Minibinder variants against a SUKH-3 domain protein

The target is a SUKH-3 domain containing protein, and the sequence used here may be just one domain of it. Its binding site spans helices, strands and loops, and mixes charged side chains with aromatic and aliphatic ones.

Target sequence: MSSWSPEVDEVLEASGWTPGRKVDTARWRSMFHAVGLAMHDAAEAFLQEFGGLTVNVSGPGISCARTPFELNPELAWGEDDRFTEWGEAIGRHLYPLGELDHGRFFLGIDEVGMIYLVETWVASFGPMPHAMENLVLGVAPRRIDEGYEPAGQPS

Starting minibinder, 65 residues: GKEEKIRIYKERIALLRDIIKNWKNIKWLVPVDASEEEADKYRDQIVKDMLKLIKEYEELIKKLQ

Predicted starting complex, target first:
Amino acid sequence: MSSWSPEVDEVLEASGWTPGRKVDTARWRSMFHAVGLAMHDAAEAFLQEFGGLTVNVSGPGISCARTPFELNPELAWGEDDRFTEWGEAIGRHLYPLGELDHGRFFLGIDEVGMIYLVETWVASFGPMPHAMENLVLGVAPRRIDEGYEPAGQPS
Amino acid sequence: GKEEKIRIYKERIALLRDIIKNWKNIKWLVPVDASEEEADKYRDQIVKDMLKLIKEYEELIKKLQ
């Protein structure tokens, strides 16, 4: 039994997740290593369990509408500078996980298991496993990029 | 390479422009208890953020060319 509500378990299972799921992460590790993003232990653990899943949710959520997300790091290909620069700005090692809201946003994870929205701004969904509950049930992330600029200008 | 990055950025610009065209369909980050008028204010800000992101991708393409 996961640490999530039964509703979250049901959604994840409908998306192809099972307790103990473990997929190969070597392809993603190799791709992003080539552009300077090393897959840390938290990213590997997350992607072993959830990598490759598409979670199709919609309708009202807790604080915002629920929206689909796809947990495939390849979707963030080309965004390595964004992840590196935001990581440096917030003092974390960010690794890409996929996309949120039909490709409007990228998802990332830091070395301690915090999940982030990553774009021209950053927001936190909190730590795993609770972050997965927030994504599934429609809890808006908390914006954390106040005072930062990606690339070139400290605030 | 840089041609690949340019293609990816152009595809993302096209995606963002399509979402902006259909801005009334934006639901994520609109509070569930918002009135229709309040929801449109959130949508306006989301559109402004996407326009800023389009500008960022356009500048990245320019630097790579």

The binder meets the target with two helices and the loop between them. Helix 1 runs past target Trp77, Glu79 and Arg104, and helix 2 faces target Arg82, Glu119 and Thr120. The loop lies on a largely hydrophobic patch around target Cys64, Leu100 and Phe105.

All structures and outcomes here come from prediction, with no affinity measured. Each step mutates the parent, meaning the best design so far, and is compared with it.

Step 1 makes Tyr57→Phe in helix 2, and computed binding drops sharply. In the parent, the tyrosine rests against target Glu79 and hydrogen bonds to it. The variant cannot be placed reliably on the target. Since phenylalanine lacks only the hydroxyl, this parent probably depends on that polar link to the carboxylate. Tyr57 stays.

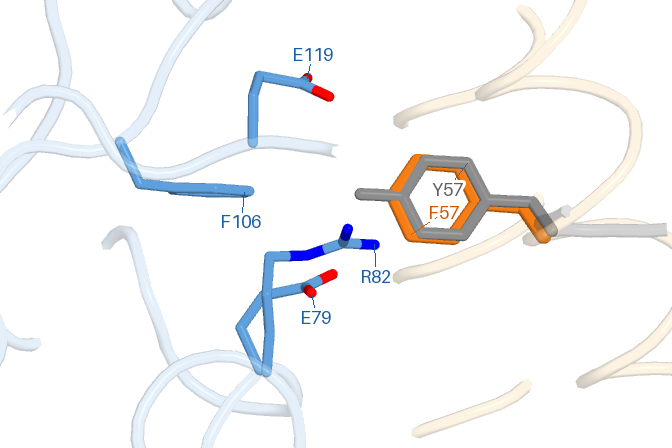
Tyr57→Phe beside target Glu79, Arg82, Phe106 and Glu119, with the old side chain gray, the new one orange and target residues blue. Here and below, any dashes link polar atoms that lie close in one sampled model; a bond that most other predictions lack is treated as absent in the text.

Step 2 combines Ile19→Glu in helix 1 with Tyr57→His, and computed binding goes far down. The parent's Ile19 lies against target Arg104, while its Tyr57 bonds to target Glu79. A glutamate could in principle pair with the arginine, but there is no dependable model of this complex to inspect. Either mutation could be responsible, and neither is kept.

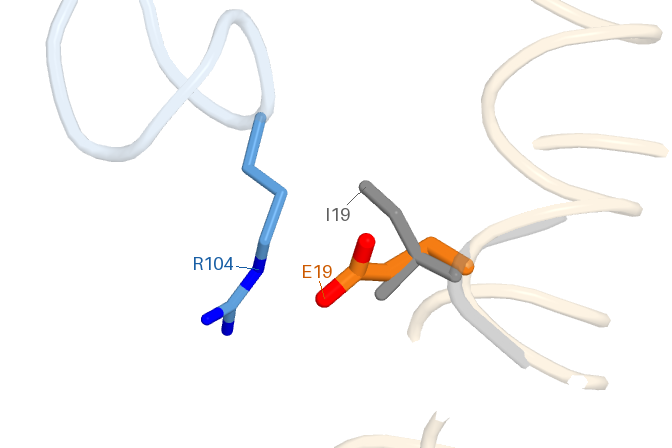
Ile19→Glu near target Arg104, with the variant overlaid on the parent's pose.

With Glu4→Val in step 3, computed binding is about the same. Near the start of helix 1, the glutamate hydrogen bonds to target Trp77, which the valine only grazes. That bond appears to contribute little, and the parent is retained.

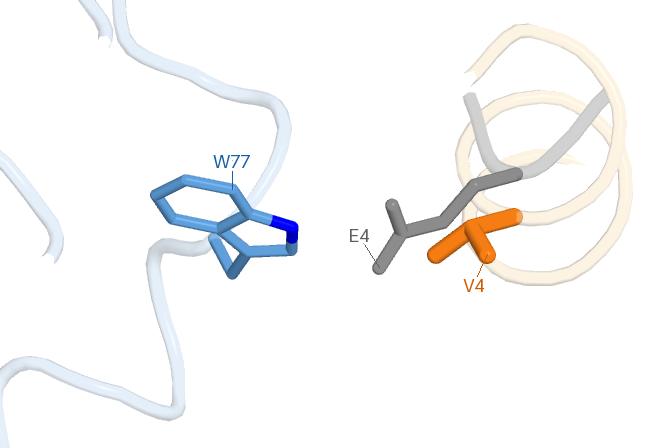
Glu4→Val next to target Trp77.

Step 4 puts Leu53→Arg into helix 2, and computed binding goes up greatly. The leucine sits against target Glu119 and Thr120 but has no charge to offer the acid. Arginine forms a salt bridge with Glu119, hydrogen bonds to the backbone of target Arg104 and lies along target Arg82, Phe106 and Thr120. Its reach and polar tip seem to outweigh the nearby positive charge of Arg82.

Elsewhere, binder Asp49 gains packing and a hydrogen bond with target Trp121, and binder Leu29 reaches target Pro141. Binder Lys5 and Trp28 lose their contacts with target Asp80 and Asp101, respectively. This variant becomes the parent.

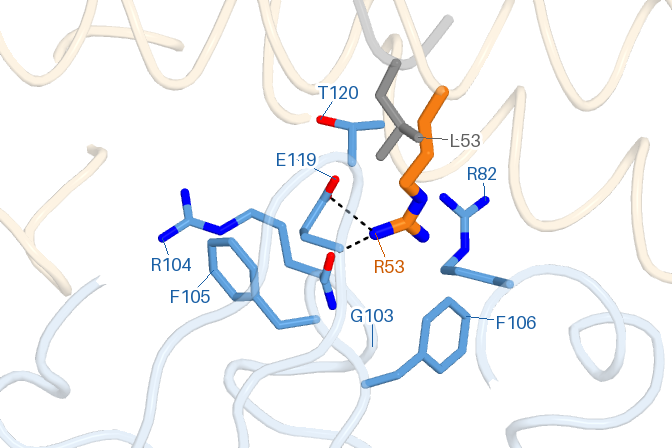
Leu53→Arg among target Arg82, Arg104, Phe106, Glu119 and Thr120.

Step 5 pairs Tyr9→Leu in helix 1 with Asp49→Leu in helix 2, and computed binding goes down. The tyrosine touches target Gly78 and hydrogen bonds to its backbone, whereas Leu9 only brushes target Glu79. Leu49 still contacts target Trp121 but cannot keep the aspartate's hydrogen bond. Both mutations remove a polar interaction, so this step cannot divide the cost between them. Both are dropped.

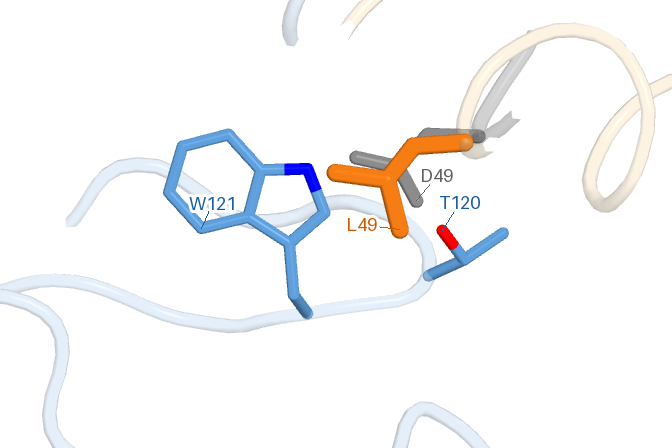
Asp49→Leu beside target Thr120 and Trp121.

In step 6, Ile19→Phe leaves computed binding essentially level. Both side chains lean on target Arg104, and the larger ring finds no additional partner. The parent keeps its isoleucine.

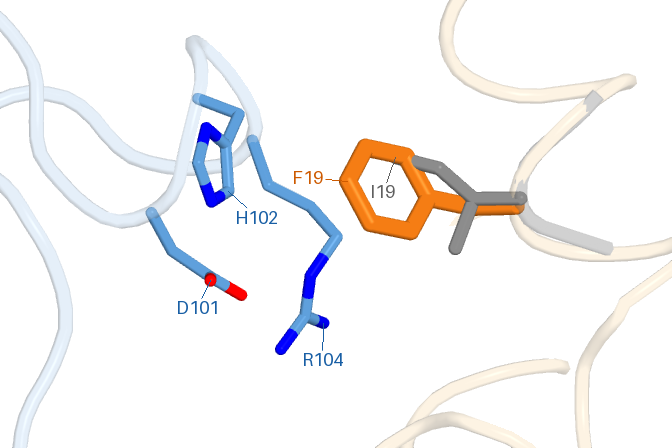
Ile19→Phe with target Asp101, His102 and Arg104.

Step 7 introduces Ile8→Val and Arg12→Phe in helix 1, and computed binding falls steeply. Valine preserves the contact with target Trp77. Phenylalanine still lies against target Glu79 and Phe106, but it gives up the arginine's salt bridge to Glu79 and its hydrogen bonds to the backbone of target Leu75 and Trp77. Binder Arg53 also loses its packing against target Arg82, while binder Lys5 regains a salt bridge with target Asp80. Losing the polar network of Arg12 is the likeliest cause, although neither mutation is tested alone. The parent stands.

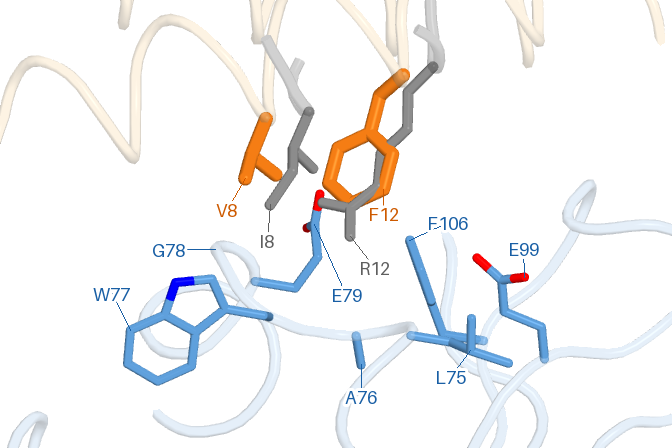
Arg12→Phe and Ile8→Val with target Leu75, Trp77, Glu79 and Phe106.

Step 8 tries Tyr9→Thr alone, which sends computed binding down. Threonine has a hydroxyl too, but it is much shorter and makes no lasting contact with the target. Binder Lys5 picks up contacts with target Gly78 and Asp80 without making up the difference. Tyrosine's reach to the Gly78 backbone seems to matter, which would also fit the leucine in step 5. Tyr9 remains.

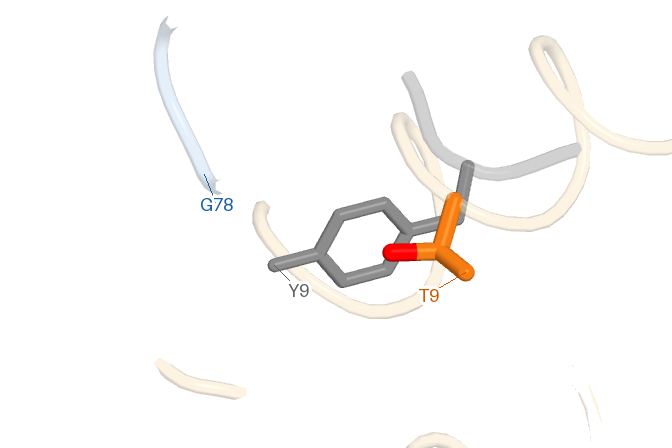
Tyr9→Thr near target Gly78.

Step 9 changes the loop with Trp28→Tyr, and computed binding rises. Both rings contact target Cys64, Thr67, Leu100 and Phe105. Tyrosine adds target Asp101 and gives up target Leu117, Phe125 and Pro141. A smaller ring with a polar tip may sit more comfortably in this patch, though the contacts alone do not explain the gain. Tyr28 joins Arg53 in the parent.

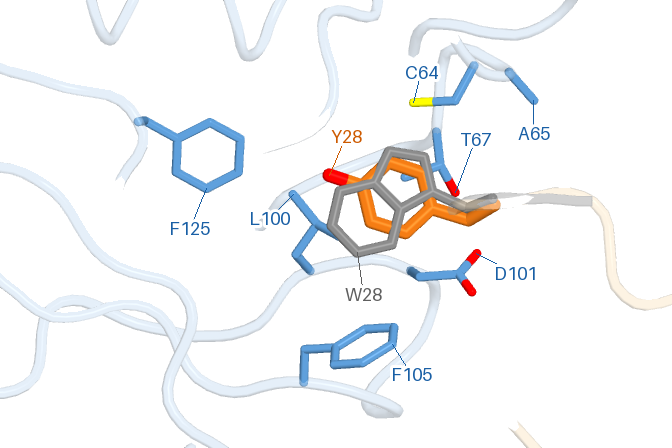
Trp28→Tyr among target Cys64, Thr67, Leu100, Asp101 and Phe105.

After Val32→Thr in step 10, computed binding holds steady. Either loop residue rests on target Ser63 and Cys64 and makes a backbone-to-backbone hydrogen bond with Ser63. The side chains have similar shapes and the bond uses neither, which probably explains the tolerance. Val32 is retained.

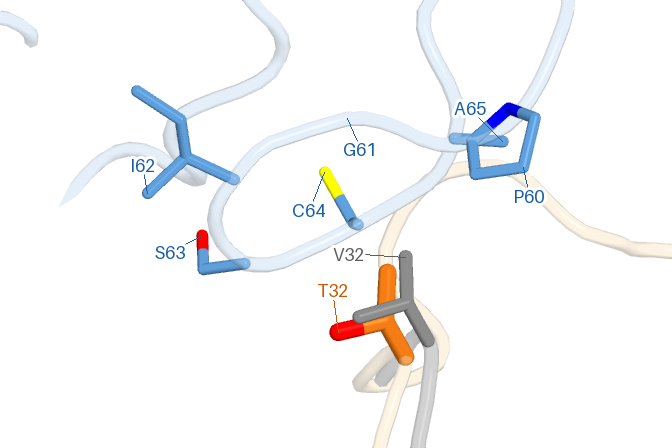
Val32→Thr beside the target loop from Pro60 to Ala65.

Step 11 brings together Tyr28→Val and Arg53→Glu, and computed binding goes down by a wide margin. The prediction yields no trustworthy placement, so any explanation rests on the parent's contacts. Valine removes the ring lying against target Leu100 and Phe105, and glutamate would put a negative charge where arginine pairs with target Glu119. The charge reversal is a plausible cause, but its share is unknown. Neither mutation goes forward.

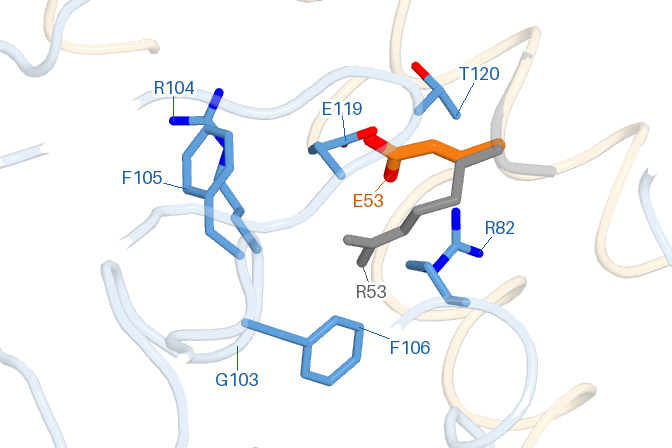
Arg53→Glu overlaid on the parent's pose, with target Arg82, Arg104, Phe106, Glu119 and Thr120.

Step 12, Lys63→Trp, makes no appreciable difference to computed binding. The position is near the end of helix 2, where neither side chain holds a consistent contact with the target. The added aromatic surface apparently goes unused, and Lys63 stays.

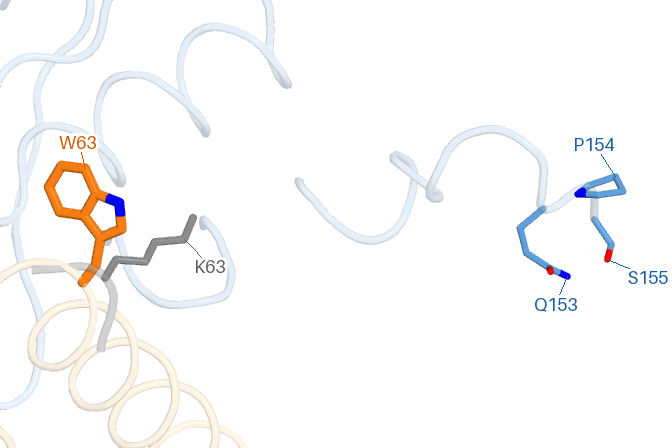
Lys63→Trp with target Gln153, Pro154 and Ser155.

Step 13 makes Glu4→Ile, and computed binding is about unchanged. In this parent the glutamate only skims target Trp77, and isoleucine has no regular partner. Binder Asp49 loses its packing against target Trp121 at no evident cost. As in step 3, position 4 looks peripheral, and the parent is kept.

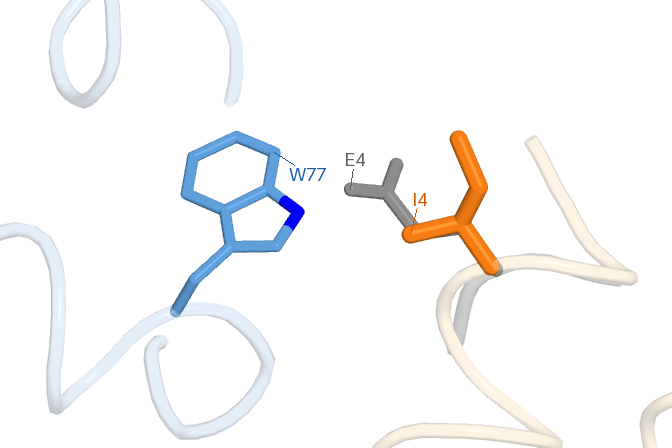
Glu4→Ile near target Trp77.

In step 14, Ile19→Leu and Tyr28→Trp together bring computed binding down. Leucine maintains the contact with target Arg104. Tryptophan again reaches target Leu117, Phe125 and Pro141 and hydrogen bonds to the backbone of target Ala65, but loses target Asp101. The result agrees with step 9, where tryptophan's wider footprint also fares worse, although the leucine may contribute here. Ile19 and Tyr28 remain.

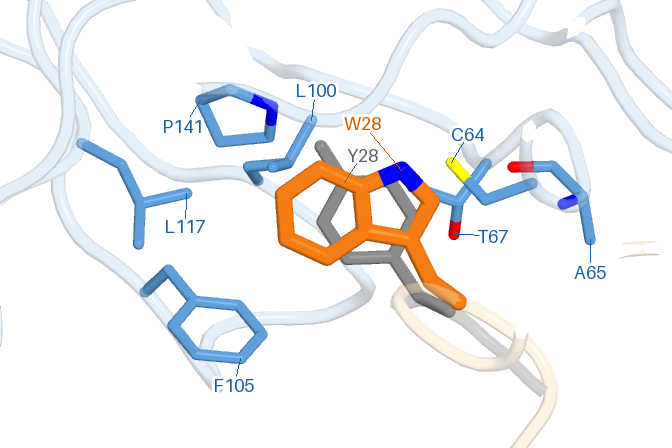
Tyr28→Trp among target Cys64, Ala65, Leu100, Phe105, Leu117 and Pro141.

Step 15 places Ile46→Ala and Glu56→Gln in helix 2, and computed binding goes up. Position 46 has only a glancing contact with target Arg104 before and after. At position 56, a salt bridge with target Arg82 becomes a hydrogen bond. Binder Arg53 now also packs against target Glu119, while binder Asp49 loses its packing against target Trp121. Like charges come close as well, with Asp49 near target Glu119 and Arg53 near target Arg104. These mixed changes give no clear reason for the gain, and neither mutation can be credited alone. Both pass into the parent.

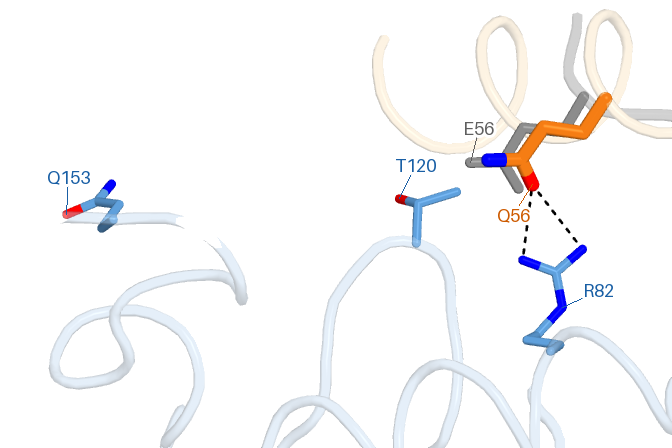
Glu56→Gln with target Arg82, Thr120 and Gln153.

With Leu29→Pro and Gln56→Asp in step 16, computed binding stays roughly where it is. The loop leucine contacts target Phe105, Trp121, Ala140 and Pro141, whereas proline just brushes target Cys64 and Ala140. Aspartate restores a salt bridge to target Arg82. Binder Tyr28, Val32 and Arg53 gain contacts with target Arg104, Pro60 and Gly103, respectively, and the like-charge approaches from step 15 disappear. Gains and losses may cancel, and the parent is retained.

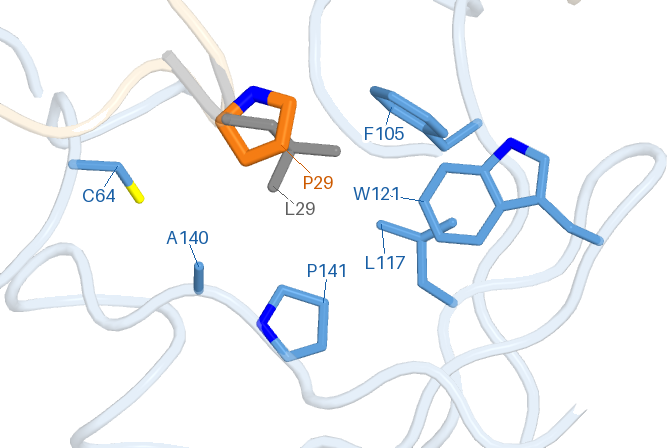
Leu29→Pro with target Cys64, Phe105, Trp121, Ala140 and Pro141.

Step 17 combines Tyr28→Asn with Tyr57→His, and computed binding shows no clear change. Asparagine gives up target Cys64, Thr67 and Leu100, but keeps Phe105 and hydrogen bonds to target Asp101. Histidine loses the bond to target Glu79, touching it and target Arg82 only lightly, while binder Arg53 gains a hydrogen bond to the backbone of target Gly103. The contrast with steps 1 and 2 suggests that this parent depends less on Tyr57, or that the new bonds compensate. Both tyrosines are kept.

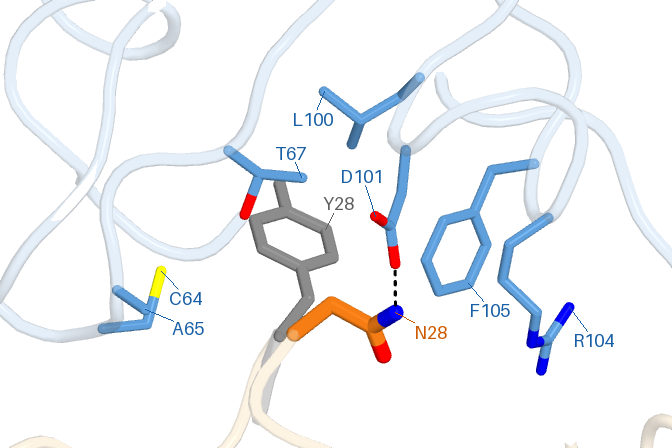
Tyr28→Asn among target Cys64, Thr67, Leu100, Asp101 and Phe105.

The best design overall is the variant from step 15, which carries Trp28→Tyr, Ile46→Ala, Leu53→Arg and Glu56→Gln. Its computed binding is far above that of the start, and its interface is predicted with confidence.

Final sequence: GKEEKIRIYKERIALLRDIIKNWKNIKYLVPVDASEEEADKYRDQAVKDMLKRIKQYEELIKKLQ

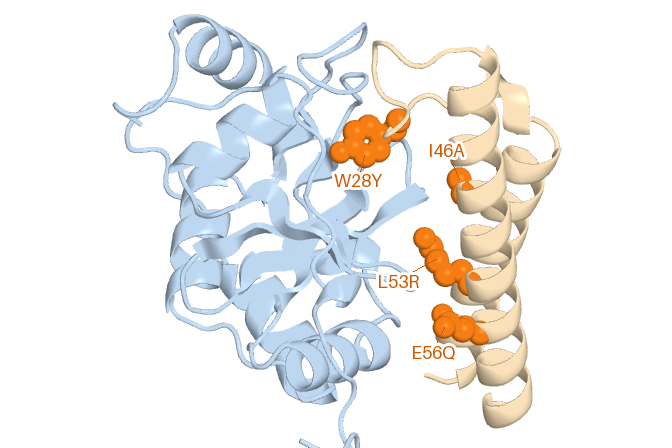
The final complex, with the target pale blue, the binder pale orange and the side chains that differ from the start as orange spheres.

For this target, the predictions favor long polar side chains that reach its acids and exposed backbone. The clearest case is arginine at binder position 53, paired with target Glu119 and the Arg104 backbone. Binder Arg12 appears to play a similar part at target Glu79 and the backbone of Leu75 and Trp77. Tyrosine suits binder positions 9 and 57, bonding to target Gly78 and Glu79, though the need for Tyr57 seems to depend on the rest of the design.

In the binder's loop, tyrosine is favored over tryptophan at position 28, with asparagine tolerated in one combination, and Leu29 and Val32 cover the neighboring surface. Ala46 and Gln56 are favored as a pair. Hydrophobic replacements at positions 4 and 63, or a ring at 19, bring no predicted benefit. The changes to avoid, on these predictions, are shortening Tyr9, removing the Tyr57 hydroxyl without support elsewhere and, judging from paired mutations, making position 12 nonpolar or position 53 acidic.